# Recognizing a helix and strand edge of acylphosphatase with a nanobody

A surface that mixes charged groups, hydrocarbon and exposed backbone asks a binder to cover the nonpolar parts without leaving polar groups buried and unpaired. This site on a Bacillota acylphosphatase posed that problem, with a helix rich in acidic residues lying beside the edge of a β-strand. All structures and effects described here came from comparing computed models of the complex, and none was measured.

Target sequence: MTFKKKLRKFQNNYVSNKVKNTVIPKFKTSPIVRKKIIFSGKVQKVGFRFETFELANKLELKGYVKNTNNNTVELEVQGEEERIDFLIKNMINLKRAKVVDVEIVEIPLLEDESDFIIIKG

Starting nanobody: QVQLVESGGGLVQAGGSLRLSCAASESPISDYSVGWFRQAPGPEREFVATILSSLDFSYYRNSVKGRFTISRDNAKNTVYLQMNNMKPEDTAVYYCAARVSGISTDSGAYDYWGQGTQVTVSS

A model of the two together, with the target as the first chain:
Amino acid sequence: MTFKKKLRKFQNNYVSNKVKNTVIPKFKTSPIVRKKIIFSGKVQKVGFRFETFELANKLELKGYVKNTNNNTVELEVQGEEERIDFLIKNMINLKRAKVVDVEIVEIPLLEDESDFIIIKG
Amino acid sequence: QVQLVESGGGLVQAGGSLRLSCAASESPISDYSVGWFRQAPGPEREFVATILSSLDFSYYRNSVKGRFTISRDNAKNTVYLQMNNMKPEDTAVYYCAARVSGISTDSGAYDYWGQGTQVTVSS
Repeated sequence: MTFKKKLRKFQNNYVSNKVKNTVIPKFKTSPIVRKKIIFSGKVQKVGFRFETFELANKLELKGYVKNTNNNTVELEVQGEEERIDFLIKNMINLKRAKVVDVEIVEIPLLEDESDFIIIKG
Repeated sequence: QVQLVESGGGLVQAGGSLRLSCAASESPISDYSVGWFRQAPGPEREFVATILSSLDFSYYRNSVKGRFTISRDNAKNTVYLQMNNMKPEDTAVYYCAARVSGISTDSGAYDYWGQGTQVTVSS
């Protein structure tokens, strides 16, 4: 196992434990929506996608997260809006990253989406 | 349906401050997420800041972060935008807008709009 792979495993374990210990608030019932979100800044190579993935699954959300060629992270996420907004707040405030700008747009729902996944670039 | 009226615009020298008010009527402002948008010469309204109805959360476009502060006073049914250390590039018509829920930086997601207030920053 290379040094780079050992570092990624350590980072993933840290993120998993952090998300496991995150207190999820009680959400009021809210409409099901889908949002497309672009995070800009120091958001790649800091465990950003993995934390999004872990937290989205804990929030029972569907969609995907991926790195882009423009050094941003692209997220499409579907579920109850209160849960989506909690995810967005946590990712913007992630101290390990430096989120400089965020675009958030509502987009049409998808019908045949069962999971939240990481799309590898 | 909420009705919104902006006030507090005007002329300010670079480095100066202005405070915009977005007074709501017909509904409690606390039921809405409120955004400020601005339009300089050109076709698009640019996102400036938002304050959510349900979370203790505000978000700012990067170019105003640290200079502008959005706040809400539910007792006065008003949202404010405090603009400090203003720059000529802040010159625009400023609009407040409301939506029932959720974070958005897309002006098209906001249902209720004020008339706008002109802000001009002289160099």

Numbering is sequential along each chain and follows no antibody scheme. Initially, the nanobody's CDR2 loop lay along the target helix from Glu82 to Ile92, while CDR3 engaged target Lys35, Glu81 and the backbone of Ile104. Each variant was made from, and compared with, the best design so far, called the reference.

## L55V

L55V left the modelled interaction essentially unchanged, and the starting design remained the reference. Leu55 in CDR2 had rested against target Asp85, whereas the shorter valine made no lasting contact. That packing apparently contributed little.

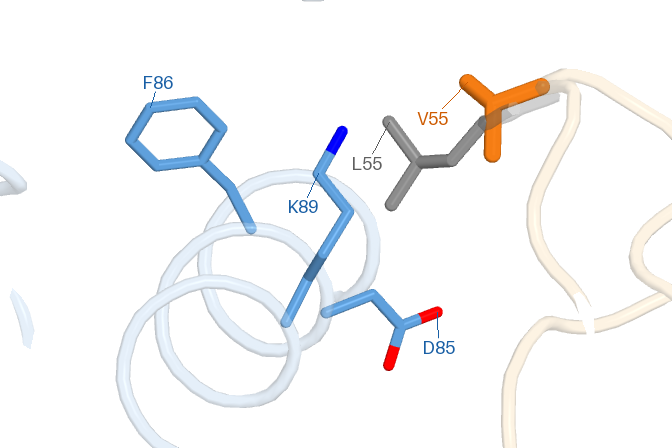
L55V beside target Asp85, Phe86 and Lys89, with the old side chain gray, the new one orange and target residues blue. Each close-up shows one of several predicted models, with close polar atoms joined by dashes; the discussion ignores those that don't recur across predictions.

## S54K+Y59V

With S54K+Y59V, the predicted interaction became far weaker. In CDR2, Ser54 had hydrogen-bonded to target Glu82, while Tyr59 covered target Ile92 and Val102 and hydrogen-bonded to Asp101 and the Val102 backbone. The variant could not be placed reliably. Losing the aromatic ring was a plausible cause, but neither substitution was tested alone.

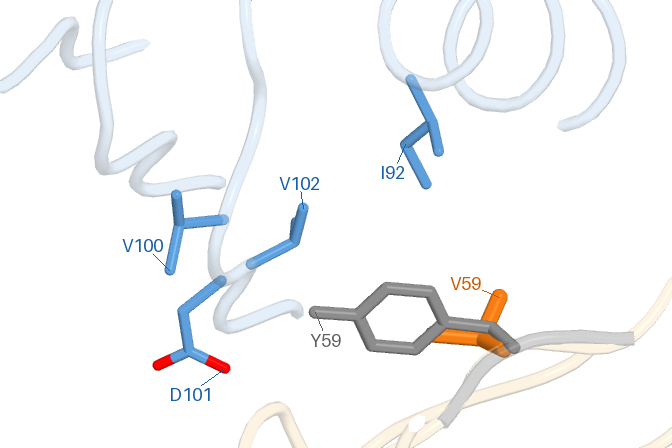
Y59V laid onto the earlier pose, with target Ile92, Val100, Asp101 and Val102.

## S101K

S101K greatly weakened the modelled interaction. Ser101 in CDR3 had hydrogen-bonded to target Glu81, and the variant had no dependable binding orientation. Although lysine complements glutamate in charge, its length probably did not suit the space occupied by serine.

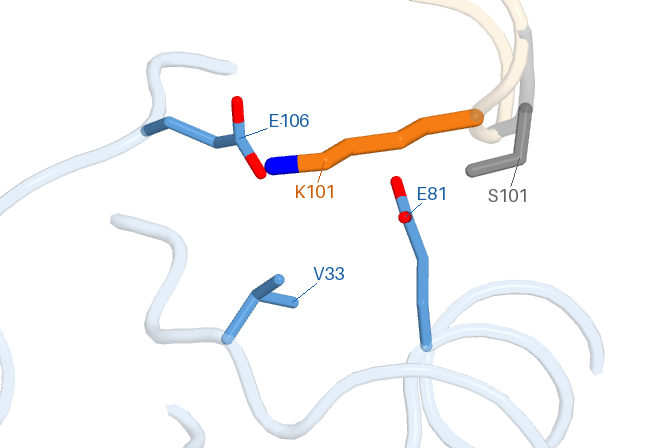
S101K superimposed on the earlier pose, near target Val33, Glu81 and Glu106.

## V100F

V100F strengthened the predicted interaction and was carried forward. Neither valine nor phenylalanine at this CDR3 position touched the target consistently, so direct contacts did not explain the gain. An effect on loop shape was one possibility.

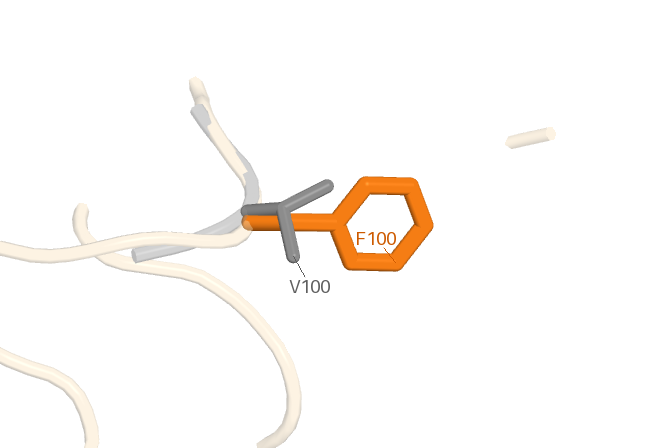
V100F, with no target residue close enough to be drawn.

## R99K

The modelled interaction grew stronger with R99K, which joined the reference. Arg99 in CDR3 had formed salt bridges with target Glu81 and Glu106 but lay near the positive charge of target Lys35. Lysine kept the Glu81 bridge without that close approach, and binder Leu52 gained packing against target Asp85. Relief of repulsion, together with the new packing, may have outweighed the lost bridge.

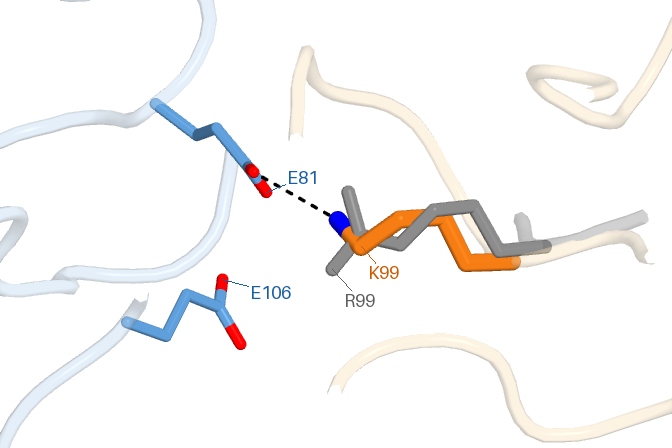
R99K with target Glu81 and Glu106.

## I103T

I103T made no appreciable difference to the computed interaction and was not retained. In the reference, Ile103 of CDR3 nestled against target Asp85, Ile88 and Ile104, and its backbone hydrogen-bonded to target Lys35 and Asp85. Threonine kept only the Lys35 bond, while binder Lys99 came close to that same positive residue. The contacts did not explain why these changes were tolerated.

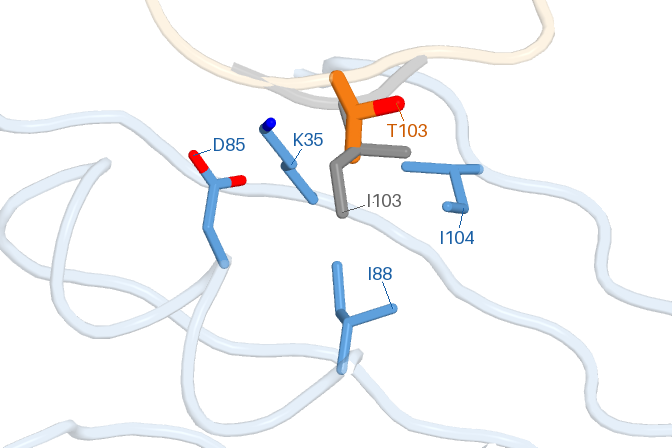
I103T among target Lys35, Asp85, Ile88 and Ile104.

## S33T+L55M

S33T+L55M gave a stronger modelled interaction and became the reference. Position 33 in CDR1 made no stable target contact before or after. Met55, like the leucine in the preceding reference, lay against target Asp85 and Phe86, while the backbone hydrogen bond to target Lys89 passed from binder residue 55 to Asp56. Flexible, unbranched methionine may have let CDR2 settle differently, although a contribution from Thr33 could not be excluded.

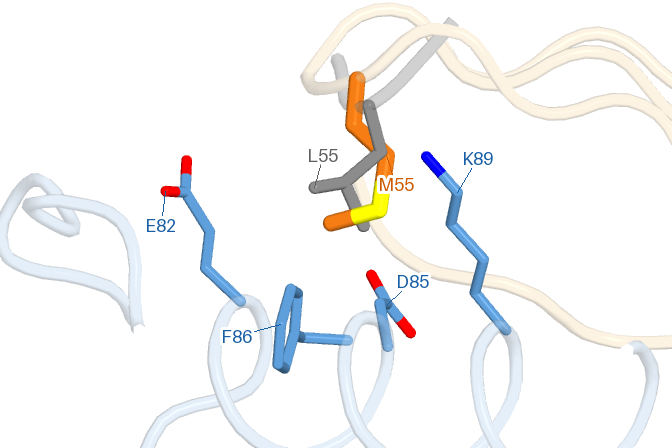
L55M beside target Glu82, Asp85, Phe86 and Lys89.

## M55L+K99R

The double reversion M55L+K99R weakened the predicted interaction, so the binder kept Met55 and Lys99. Leucine lost contact with target Phe86, and arginine recovered both the bridge to target Glu106 and the proximity to Lys35. Hydrogen bonding to target Glu81 shifted from binder Ser101 to the Gly102 backbone, and binder Tyr59 regained its bond to target Asp101. The result agreed with the earlier gains without separating the two positions.

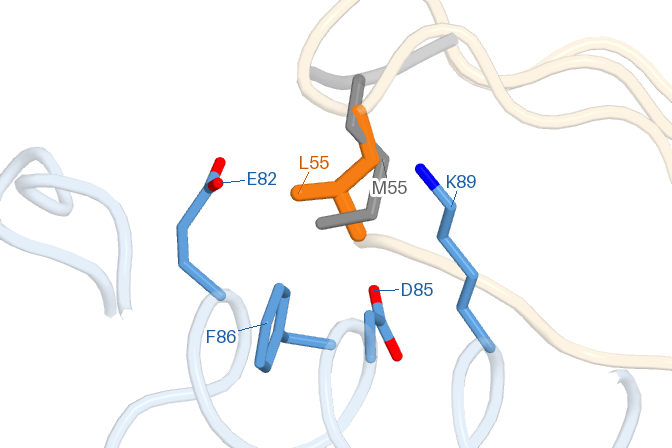
M55L beside target Glu82, Asp85, Phe86 and Lys89.

## D56G

D56G made the computed interaction weaker. The backbone of Asp56 in CDR2 had hydrogen-bonded to target Lys89. Glycine made no persistent contact, and that bond moved to binder Met55, while binder Tyr59 gained one to target Asp101. The aspartate side chain may have helped to hold the loop in a favorable shape.

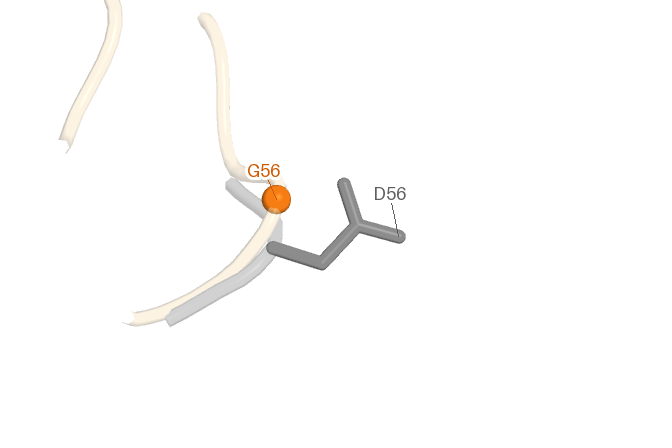
D56G, with no target residue near enough to appear.

## P28T

The modelled interaction held steady with P28T, and the reference kept proline. Neither residue at this CDR1 position engaged the target, consistent with a location outside the interface.

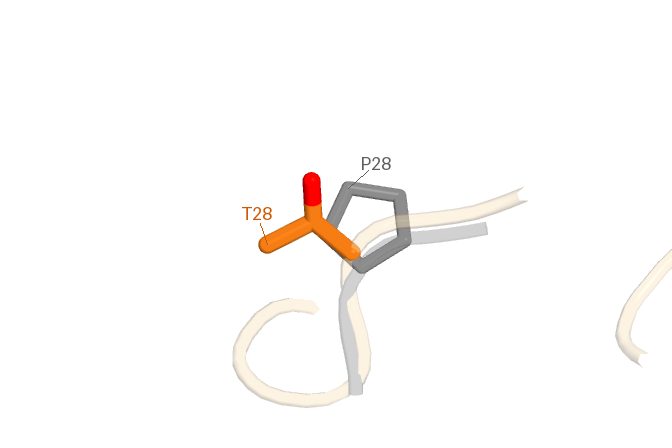
P28T, with no target residue within drawing distance.

## F57L+I103E

F57L+I103E sharply weakened the predicted interaction. Phe57 in CDR2 had spanned target Lys89 and Ile92, but leucine reached only Lys89. Binder Glu103 preserved the backbone hydrogen bonds yet lost packing against target Asp85 and Ile88. A regained bond from binder Ser54 to target Glu82 did not compensate. Reduced nonpolar coverage, a carboxylate near the acidic helix, or both could have been responsible.

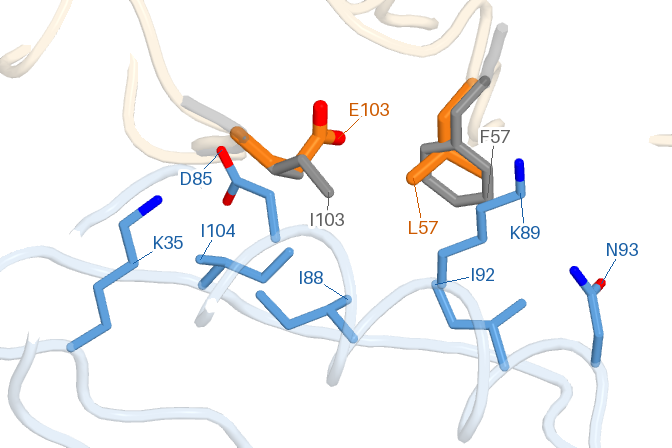
F57L+I103E with target Lys35, Asp85, Ile88, Lys89, Ile92, Asn93 and Ile104.

## S54G

A weaker modelled interaction followed S54G. In the reference, binder Ser54 rested against target Glu82. Glycine lost this contact, and its neighbors Met55 and Asp56 let go of target Asp85 and Lys89, respectively. Serine thus appeared to help seat the adjoining stretch of CDR2.

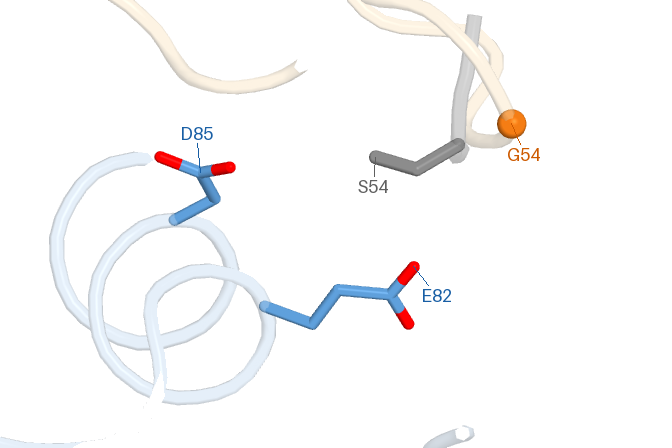
S54G near target Glu82 and Asp85.

## G102V

With G102V, the computed interaction became much weaker. Gly102 in CDR3 had only grazed target Lys35, Glu81 and Asp85, yet the valine variant yielded no trustworthy arrangement of the complex. Glycine probably allowed a close approach or a backbone turn that a branched residue could not.

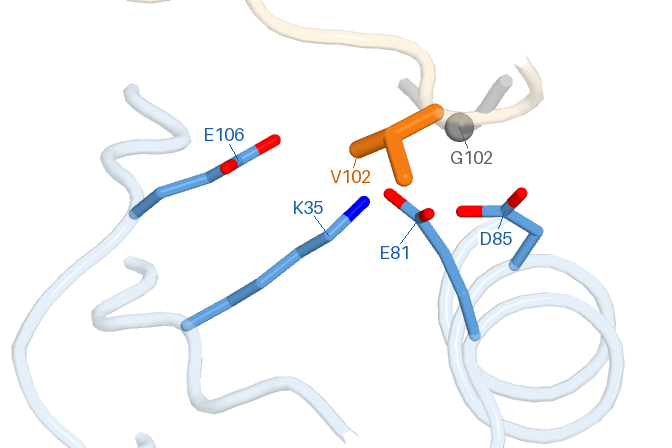
G102V laid onto the earlier pose, with target Lys35, Glu81, Asp85 and Glu106.

## L52F+F57L

L52F+F57L left the predicted interaction far weaker. In CDR2, Phe52 retained leucine's contact with target Asp85, while Leu57 again failed to reach target Ile92. Binder Asp56 also lost its bond to target Lys89, and binder Ile103 its packing against target Ile88. Both variants containing F57L fared poorly, which suggested that the ring mattered, although that substitution was never isolated.

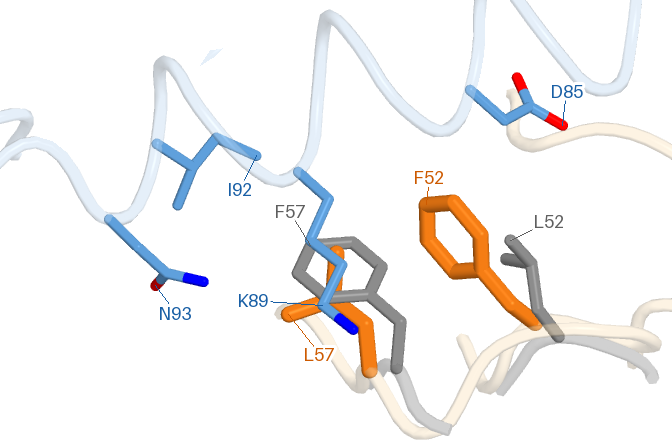
L52F+F57L with target Asp85, Lys89, Ile92 and Asn93.

## S54P+I103R

The modelled interaction weakened greatly with S54P+I103R. Binder Ser54 had touched target Glu82, and binder Ile103 had lain against target Asp85, Ile88 and Ile104. No reliable pose emerged for the variant. Proline could have distorted CDR2, or arginine could have crowded a partly nonpolar space, but their effects could not be separated.

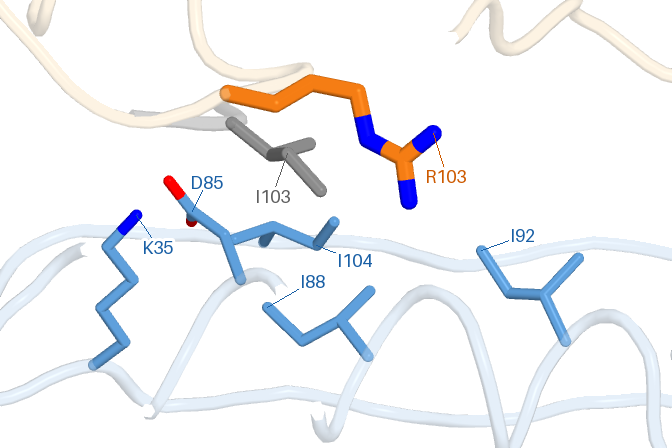
I103R superimposed on the earlier pose, among target Lys35, Asp85, Ile88, Ile92 and Ile104.

## S54D

S54D produced a much weaker predicted interaction. Where neutral serine had touched target Glu82, aspartate brought a like charge. Binder Leu52 and Met55 both lost contact with target Asp85, and Met55 also left target Phe86, suggesting that repulsion had loosened CDR2 from the helix.

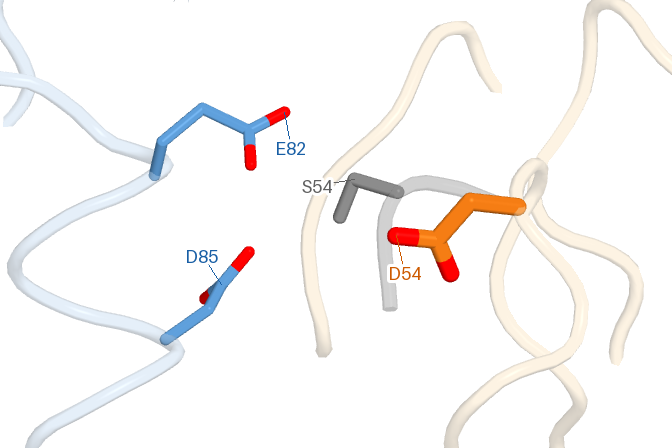
S54D near target Glu82 and Asp85.

## T105V

T105V weakened the computed interaction by a large margin. Thr105 in CDR3 had bonded to the backbone of target Ile104 through both its own backbone and its hydroxyl. Valine, similar in shape but lacking the hydroxyl, merely brushed the strand. Binder Ser104 lost its bond to that strand, and binder Asp106 and Asp56 parted from target Val105 and Lys89, respectively. The hydroxyl probably secured the wider pairing.

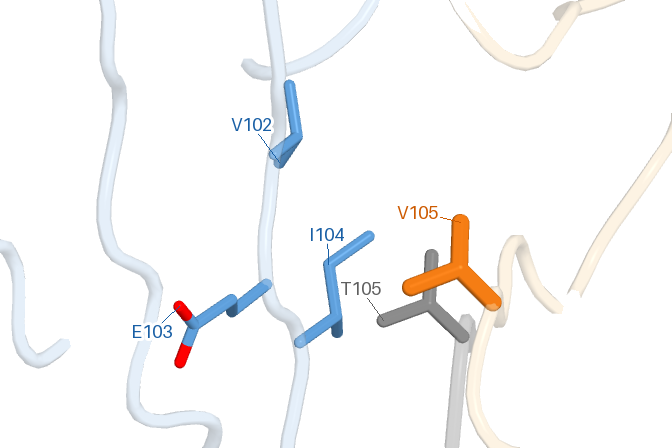
T105V alongside target Val102, Glu103 and Ile104.

## D56S

After D56S, the modelled interaction was far weaker. Serine preserved the backbone bond to target Lys89, but binder Leu52 lost contact with target Asp85, as did binder Met55 with target Phe86. Together with D56G, this suggested that aspartate supported CDR2 in a way that the backbone bond alone did not capture.

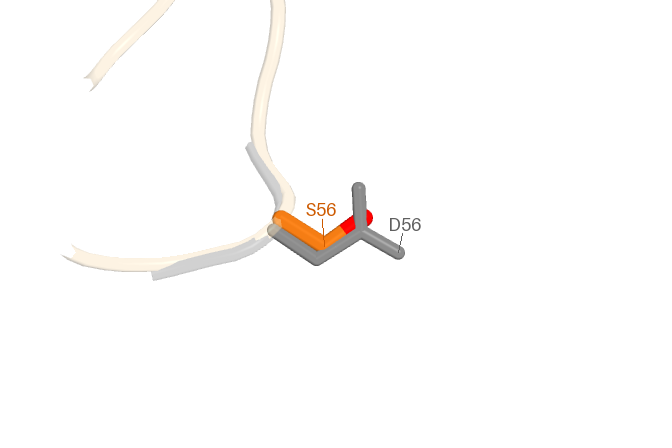
D56S, with no target residue close enough to be shown.

## The resulting design and the preferences of the site

The best design carried S33T+L55M+R99K+V100F. Its interface was modelled with confidence, and its predicted interaction was far stronger than that of the starting nanobody.

Final sequence: QVQLVESGGGLVQAGGSLRLSCAASESPISDYTVGWFRQAPGPEREFVATILSSMDFSYYRNSVKGRFTISRDNAKNTVYLQMNNMKPEDTAVYYCAAKFSGISTDSGAYDYWGQGTQVTVSS

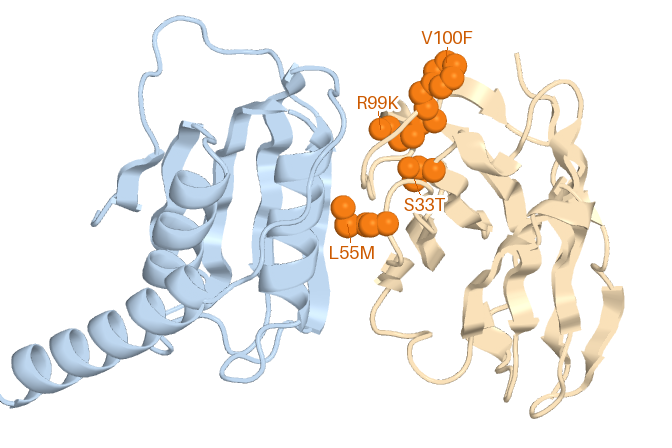
The final complex, with the target pale blue, the binder pale orange and side chains that differ from the start as orange spheres.

Along the target helix, the predictions favored a CDR2 with small, neutral Ser54 beside target Glu82, nonpolar Leu52 and Met55 over target Asp85 and Phe86, and aspartate at position 56. Aromatic Phe57 and Tyr59 of the binder covered target Ile92 and Val102, although the evidence for these rings, as for methionine, came from paired substitutions.

In CDR3, the models favored Lys99 and small, polar Ser101 facing target Glu81, glycine at 102, and the hydroxyl of Thr105 against the backbone of target Ile104. Binder Phe100 helped without steady contact, and position 103 accepted isoleucine or threonine.

The predictions argued against negative charge or glycine at binder position 54, glycine or serine at 56, lysine at 101, valine at 102 and loss of the hydroxyl at 105. Less conclusively, they also disfavored smaller aliphatic residues at 57 and 59 and charged side chains at 103.